# Shaping a minibinder for a DUF1080 domain

The binder covers a patch of beta strands and neighbouring loops, where aromatic and aliphatic side chains lie among many acidic ones. This surface belongs to a DUF1080 domain-containing protein from Chloroflexota.

Target sequence: MLHHFKRTRTLFLGLVILLTACLGQNAPFQETFDDAGDWRVGAQEDADGQVVDGVYDLLVKADSVVIWTTAGREFGDATYQVEATQVEGPVNNGYGMLFRVDDERDNFYVFEVSGDGYVWIGRYRNGGEGEDGVEPLVGDWWFESDAVNQGLNATNVLRVEAEGSNMVFFVNDQEVGRVSDAAFAAGDIGLMVETLGEGGVRVQFDDFFVTPKTG

Starting minibinder, 69 residues: MEDNEFDVLEYGPEEKLEYARQELADPDLSEEERDRIIREARKEDPDFEPDEDASSPRRRPRKFGRKGR

All structures and effects on binding here come from predicting and scoring complexes, not from experiments. Each step mutates the best design so far. Mutated residues always belong to the binder, and their contact partners to the target.

## Step 1: asparagine 4 to aspartate

Q: Loop residue Asn4 rests against target Arg40. What does a negative charge do here?

A: Predicted affinity holds steady, and the mutation is not kept. Asp4 makes a backbone hydrogen bond to Gln44, but no salt bridge with Arg40 appears.

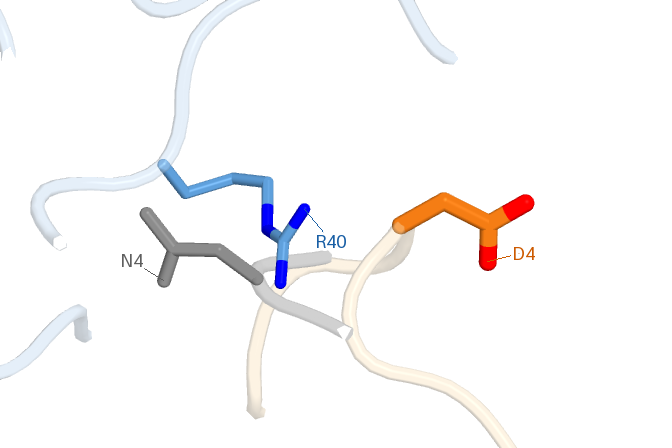
Asparagine 4 to aspartate near target Arg40, with the old side chain gray, the new one orange and target residues blue. Throughout, dashed lines are the polar contacts of just the one model drawn; a bond that most other predictions lack is treated as absent in the text.

## Step 2: arginine 62 to leucine, arginine 69 to glutamate

Q: In the binder's tail, Arg62 touches target Trp141 and Arg69 pairs with Asp106. Do these charges matter?

A: The pair is predicted to be harmless but is not kept. Both contacts fade, perhaps offset as binder Arg59 pairs with Asp116 and binder Lys67 meets Asp46.

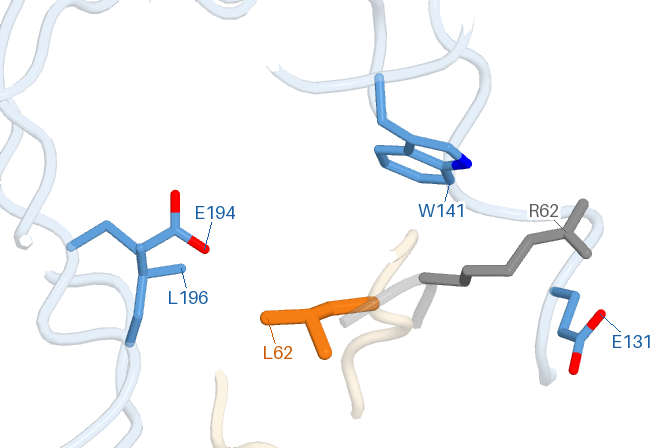
Arginine 62 to leucine, with target Glu131, Trp141, Glu194 and Leu196.

## Step 3: phenylalanine 6 to asparagine, aspartate 7 to serine, arginine 36 to glutamate, arginine 60 to histidine

Q: Phe6 nestles among target residues including Ala47, Leu58 and Ile67. Asp7 bonds to the Trp68 backbone, Arg36 pairs with Glu198, and Arg60 grazes Tyr118. What follows from replacing them?

A: Predicted affinity falls sharply, and the binder cannot be placed reliably. Losing the buried ring and reversing a paired charge are plausible causes, though neither is isolated.

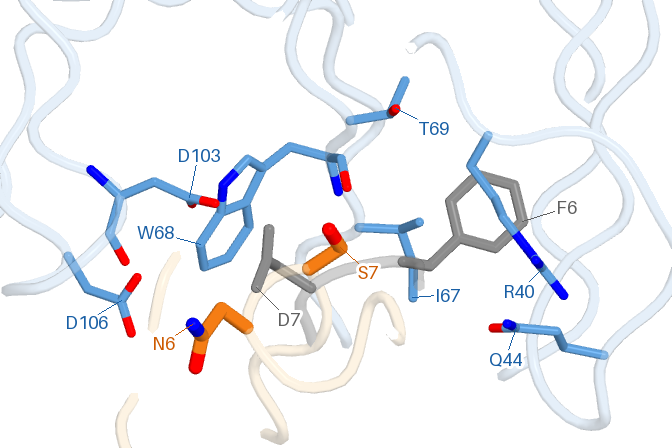
Phenylalanine 6 to asparagine and aspartate 7 to serine, overlaid on the earlier pose near target Arg40, Ile67 and Trp68.

## Step 4: phenylalanine 6 to histidine, arginine 58 to glutamine, arginine 62 to lysine, arginine 69 to leucine

Q: Phe6 occupies that same pocket, while the arginines meet target Asp116, Trp141 and Asp106 respectively. How do a polar ring and a less basic tail fare?

A: The variant is inferior by the score, and its placement is uncertain. Histidine may suit the greasy pocket poorly, but lost salt bridges could also contribute.

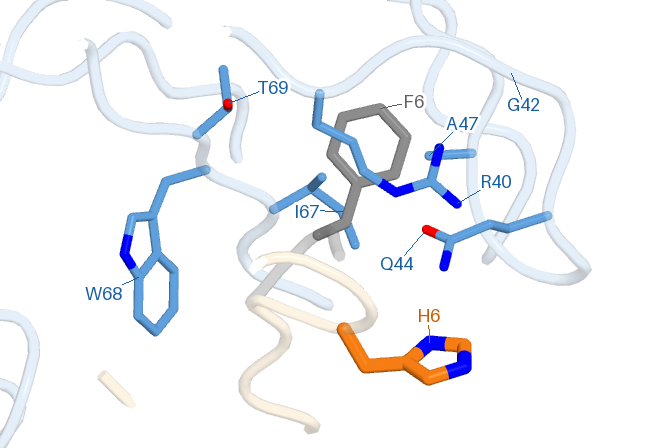
Phenylalanine 6 to histidine, with target Arg40, Gln44, Ala47 and Ile67.

## Step 5: glutamate 10 to lysine, lysine 16 to glutamate, arginine 62 to lysine, lysine 63 to glutamate

Q: Strand residue Glu10 touches target Val65, helical Lys16 touches Ser64, Arg62 meets Trp141, and Lys63 brushes Glu131. What does rearranging charges do?

A: It is predicted to impair binding severely. No dependable pose emerges, so repulsion between the new glutamates and this acidic surface is only a guess.

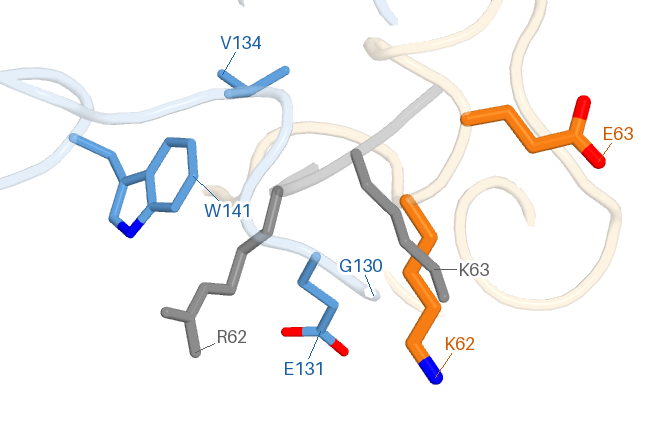
Arginine 62 to lysine and lysine 63 to glutamate, overlaid on the earlier pose near target Glu131 and Trp141.

## Step 6: arginine 60 to histidine

Q: Loop residue Arg60 only skims target Tyr118. What does histidine do on its own?

A: The designs are level by the score, so the starting design stays. His60 lies against Trp120 and Trp141, apparently too little to matter alone.

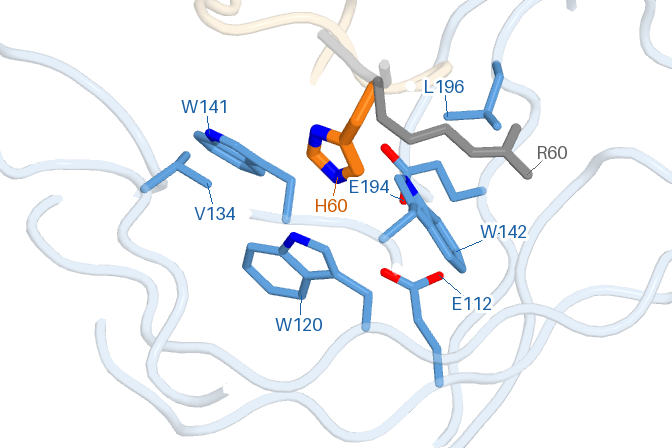
Arginine 60 to histidine, with target Trp120, Trp141 and Trp142.

## Step 7: valine 8 to alanine, glutamate 10 to aspartate, arginine 60 to tyrosine, arginine 62 to histidine

Q: Val8 contacts target Val65 and Ile67, Glu10 contacts Val65, and the arginines lie by Tyr118 and Trp141. What comes of shorter strand side chains and new loop rings?

A: The combination is predicted to be harmful. Ala8 and His62 hardly reach the target, Tyr60 finds no lasting partner, and Asp10 sits near acidic Asp46. Thinner packing and repulsion may both count.

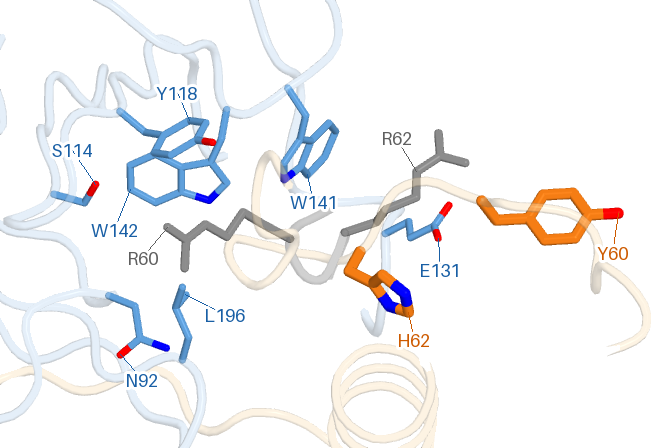
Arginine 62 to histidine and arginine 60 to tyrosine, with target Tyr118 and Trp141.

## Step 8: aspartate 7 to proline, glutamate 40 to lysine

Q: Strand residue Asp7 contacts target Trp68 near Asp103 and Asp106, while helical Glu40 sits near Asp63. What happens without these two binder acids?

A: Predicted affinity rises, and both mutations are carried forward. Pro7 still rests on Trp68 but loses the backbone hydrogen bond. Lys40 forms a salt bridge with Asp63 and bonds to the Gly197 backbone. Relief of repulsion at either site is a likely reason.

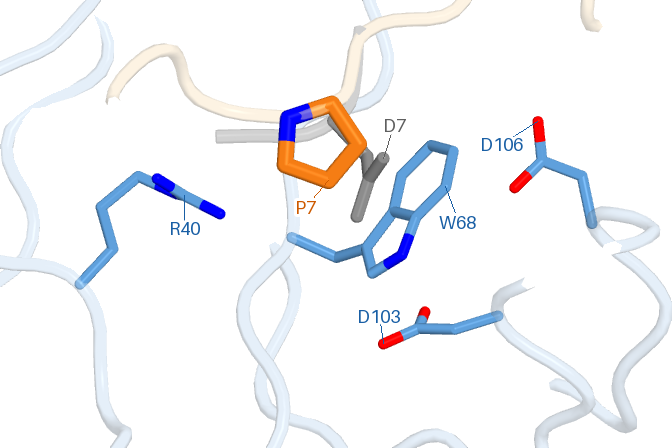
Aspartate 7 to proline, with target Trp68, Asp103 and Asp106.

## Step 9: asparagine 4 to glutamine, arginine 60 to aspartate

Q: Asn4 now has a backbone hydrogen bond to target Gln44, and Arg60 engages Asp116 and Tyr118. What do a longer amide and a reversed charge bring?

A: Predicted affinity barely moves, and neither is kept. Gln4 retains the bond, while Asp60 merely grazes Trp141. The binder shifts, and its Pro7 gains a backbone bond with Trp68, possibly compensating.

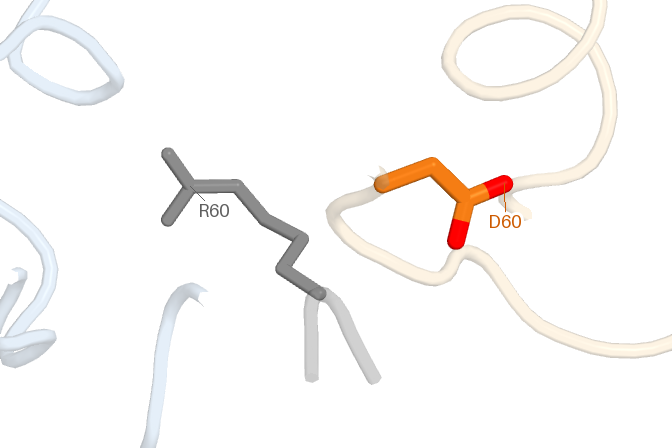
Arginine 60 to aspartate, with no target residue near enough to draw.

## Step 10: asparagine 4 to aspartate, tyrosine 11 to methionine, arginine 60 to histidine, phenylalanine 64 to tyrosine

Q: Asn4 bonds to target Gln44 and Arg60 to Asp116. Strand residue Tyr11 touches Ser64 and Leu196 and bonds to Glu194, while Phe64, in the second strand, brushes Trp142. How does this set fare?

A: It is superior by the score and becomes the best design so far. In a shifted pose, Asp4 adds a backbone bond to Arg40, and Met11 retains Ser64 and Leu196 but releases Glu194. His60 settles against Trp120 and Trp142, hydrogen bonding to Glu112, Tyr124 and Glu194. Tyr64 bonds to Tyr124, Glu194 and the Gly128 backbone.

Asp4 and His60 each change little alone, so the mutations may cooperate, with methionine freeing Glu194 for new partners.

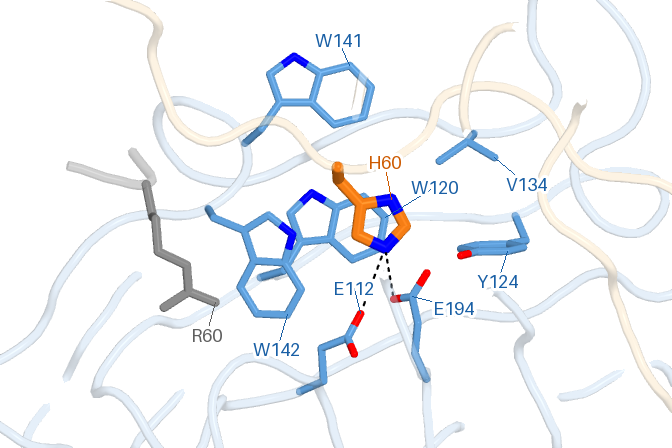
Arginine 60 to histidine, with target Glu112, Trp120, Tyr124, Trp142 and Glu194.

## Step 11: valine 8 to alanine, methionine 11 to arginine, arginine 59 to glycine, histidine 60 to phenylalanine

Q: Val8 touches target Val65 and Ile67, Met11 touches Leu196, Arg59 meets Trp141, and His60 holds its hydrogen bond network. What does exchanging them do?

A: Predicted affinity drops steeply. The binder moves, Ala8 loosens, and Gly59 and Phe60 disengage. Arg11 claims Glu194, perhaps competing with the tail, while phenylalanine cannot supply histidine's hydrogen bonds.

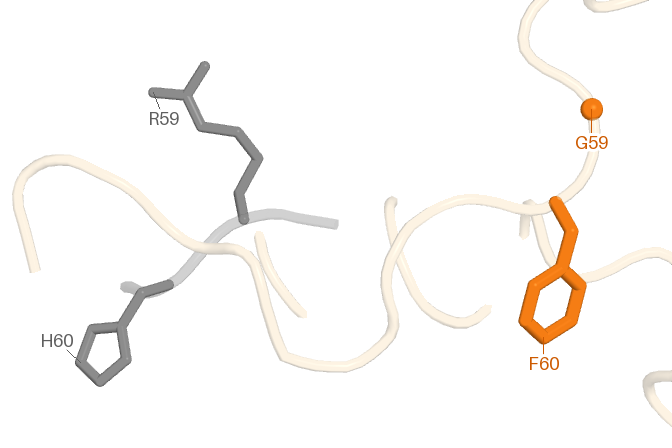
Histidine 60 to phenylalanine and arginine 59 to glycine, with no target residue in drawing range.

## Step 12: methionine 11 to leucine, lysine 67 to valine

Q: Met11 lies against target Ser64 and Leu196, and tail residue Lys67 pairs with Asp46. How do branched hydrophobic replacements compare?

A: They are far inferior by the score. Leu11 keeps the same partners, but Val67 loses Asp46, the pose changes, and binder Arg58 leaves Asp116. The lysine may tether the tail, though leucine's shape could also matter.

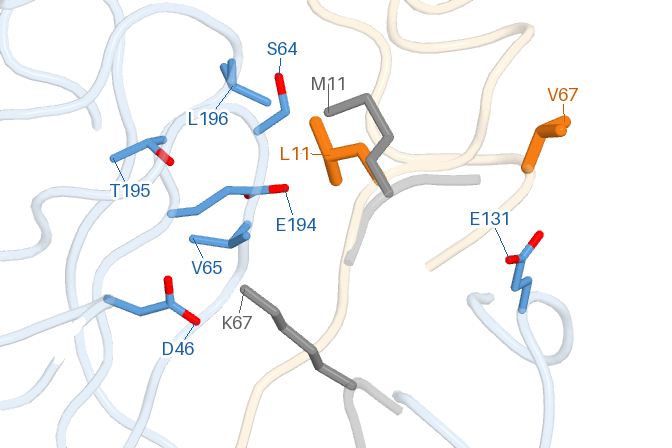
Methionine 11 to leucine and lysine 67 to valine, with target Asp46, Ser64 and Leu196.

## Step 13: tyrosine 64 to asparagine, arginine 66 to lysine

Q: Tyr64 packs against target Val66 and Val134 and bonds to Tyr124 and Glu194, while Arg66 pairs with Asp106. Can other polar side chains serve?

A: These are predicted to be very harmful. Neither holds a stable contact, and the binder shifts. Asparagine probably lacks tyrosine's reach and packing surface, but its share cannot be separated from lysine's.

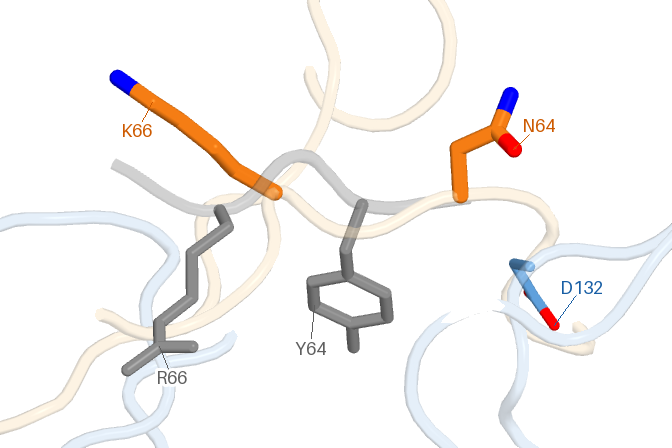
Tyrosine 64 to asparagine and arginine 66 to lysine, with target Asp132.

## Step 14: proline 57 to glutamate

Q: Loop residue Pro57 has no consistent target partner. Does replacing it register?

A: The mutation is predicted to improve binding and is kept. Glu57 leans on Trp141, and binder Arg62 gains contacts with Glu135 and Pro136. Removing proline's constraint may let the loop settle.

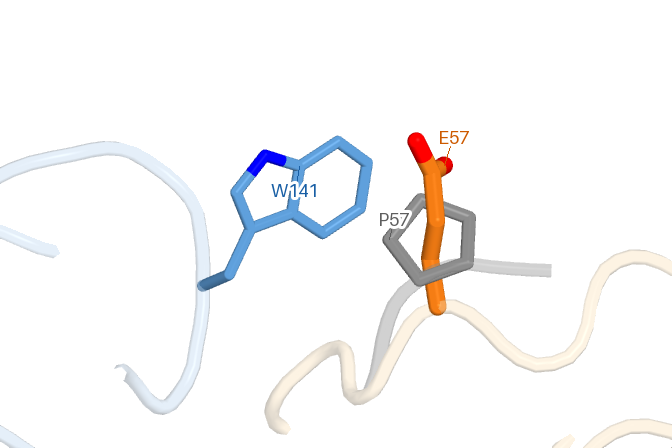
Proline 57 to glutamate, with target Trp141.

## Step 15: arginine 62 to lysine

Q: Arg62 now pairs with target Glu135, touches Pro136, and makes backbone bonds with Gly133 and Val134. Is lysine equivalent?

A: No, predicted affinity falls. Lys62 keeps the Val134 bond and touches Trp141, but loses the rest. Arginine seems to fit this loop arrangement better, although step 2 suggests it is dispensable in the starting design.

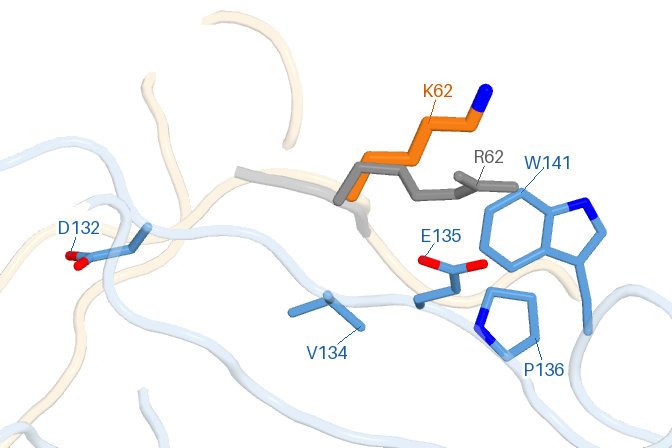
Arginine 62 to lysine, with target Val134, Glu135, Pro136 and Trp141.

## Step 16: leucine 9 to phenylalanine, arginine 62 to lysine

Q: Strand residue Leu9 sits against target Val66, Trp68 and Tyr124, and Arg62 holds the Glu135 loop. What if a larger hydrophobic group accompanies the lysine?

A: The pair is predicted to impair binding. Phe9 adds Asp106, Phe108 and Gly127 as partners, while Lys62 touches only Trp141. Lysine alone could explain the loss, and the extra packing does not rescue it.

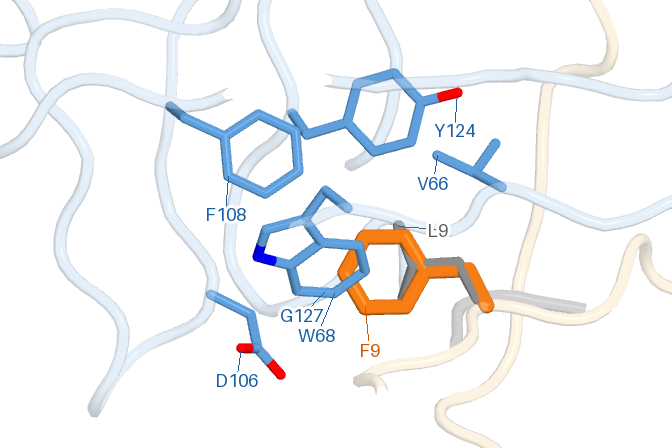
Leucine 9 to phenylalanine, with target Val66, Trp68, Phe108 and Tyr124.

## Step 17: arginine 21 to asparagine, glutamate 52 to proline

Q: Neither helical Arg21 nor loop residue Glu52 stays in touch with the target. What does mutating them do?

A: Together they are predicted to be helpful, and both are kept. Neither new residue engages the target. Elsewhere, binder Tyr19 gains Gly197 and binder Arg62 loses its Glu135 salt bridge. The contacts do not explain the gain.

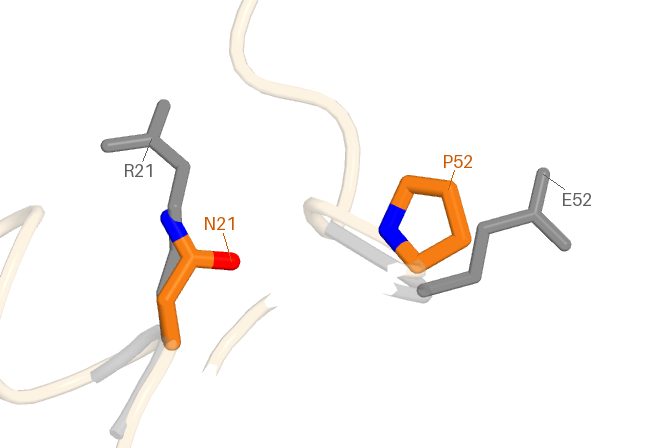
Arginine 21 to asparagine and glutamate 52 to proline, with no target residue close enough to show.

## What this target wants from a binder

The best design overall combines steps 8, 10, 14 and 17. It is far superior to the start by the score, with a confidently predicted interface.

Final sequence: MEDDEFPVLEMGPEEKLEYANQELADPDLSEEERDRIIRKARKEDPDFEPDPDASSERRHPRKYGRKGR

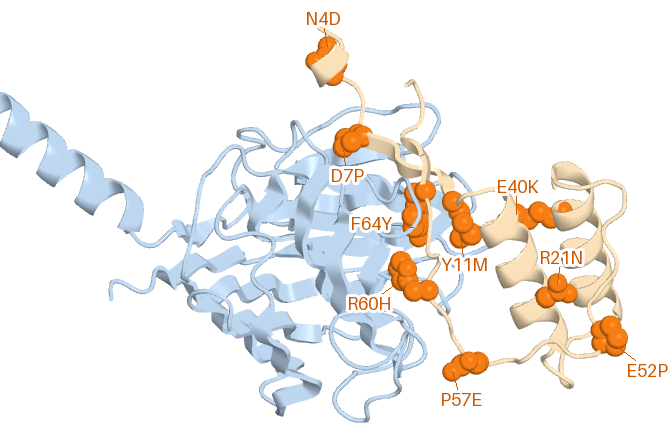
The final complex, with the target pale blue, the binder pale orange and side chains that differ from the start as orange spheres.

The predictions favor a binder strand paired with the target backbone at Ser64 and Val66, with hydrophobic packing from binder Phe6, Pro7, Val8, Leu9 and Met11. In the tail, they favor rings that can hydrogen bond, His60 and Tyr64, converging on target Glu194. Around these, basic binder residues meet target acids: Lys40 with Asp63, Arg58 with Asp116, Arg66 with Asp106, and Lys67 with Asp46. Glutamate is preferred to proline at binder position 57, and arginine to lysine at 62.

The predictions disfavor variants with a polar residue at binder position 6, alanine at 8, phenylalanine at 60, asparagine at 64 or valine at 67. Each warning comes from combined mutations, so it marks a suspect rather than an isolated cause.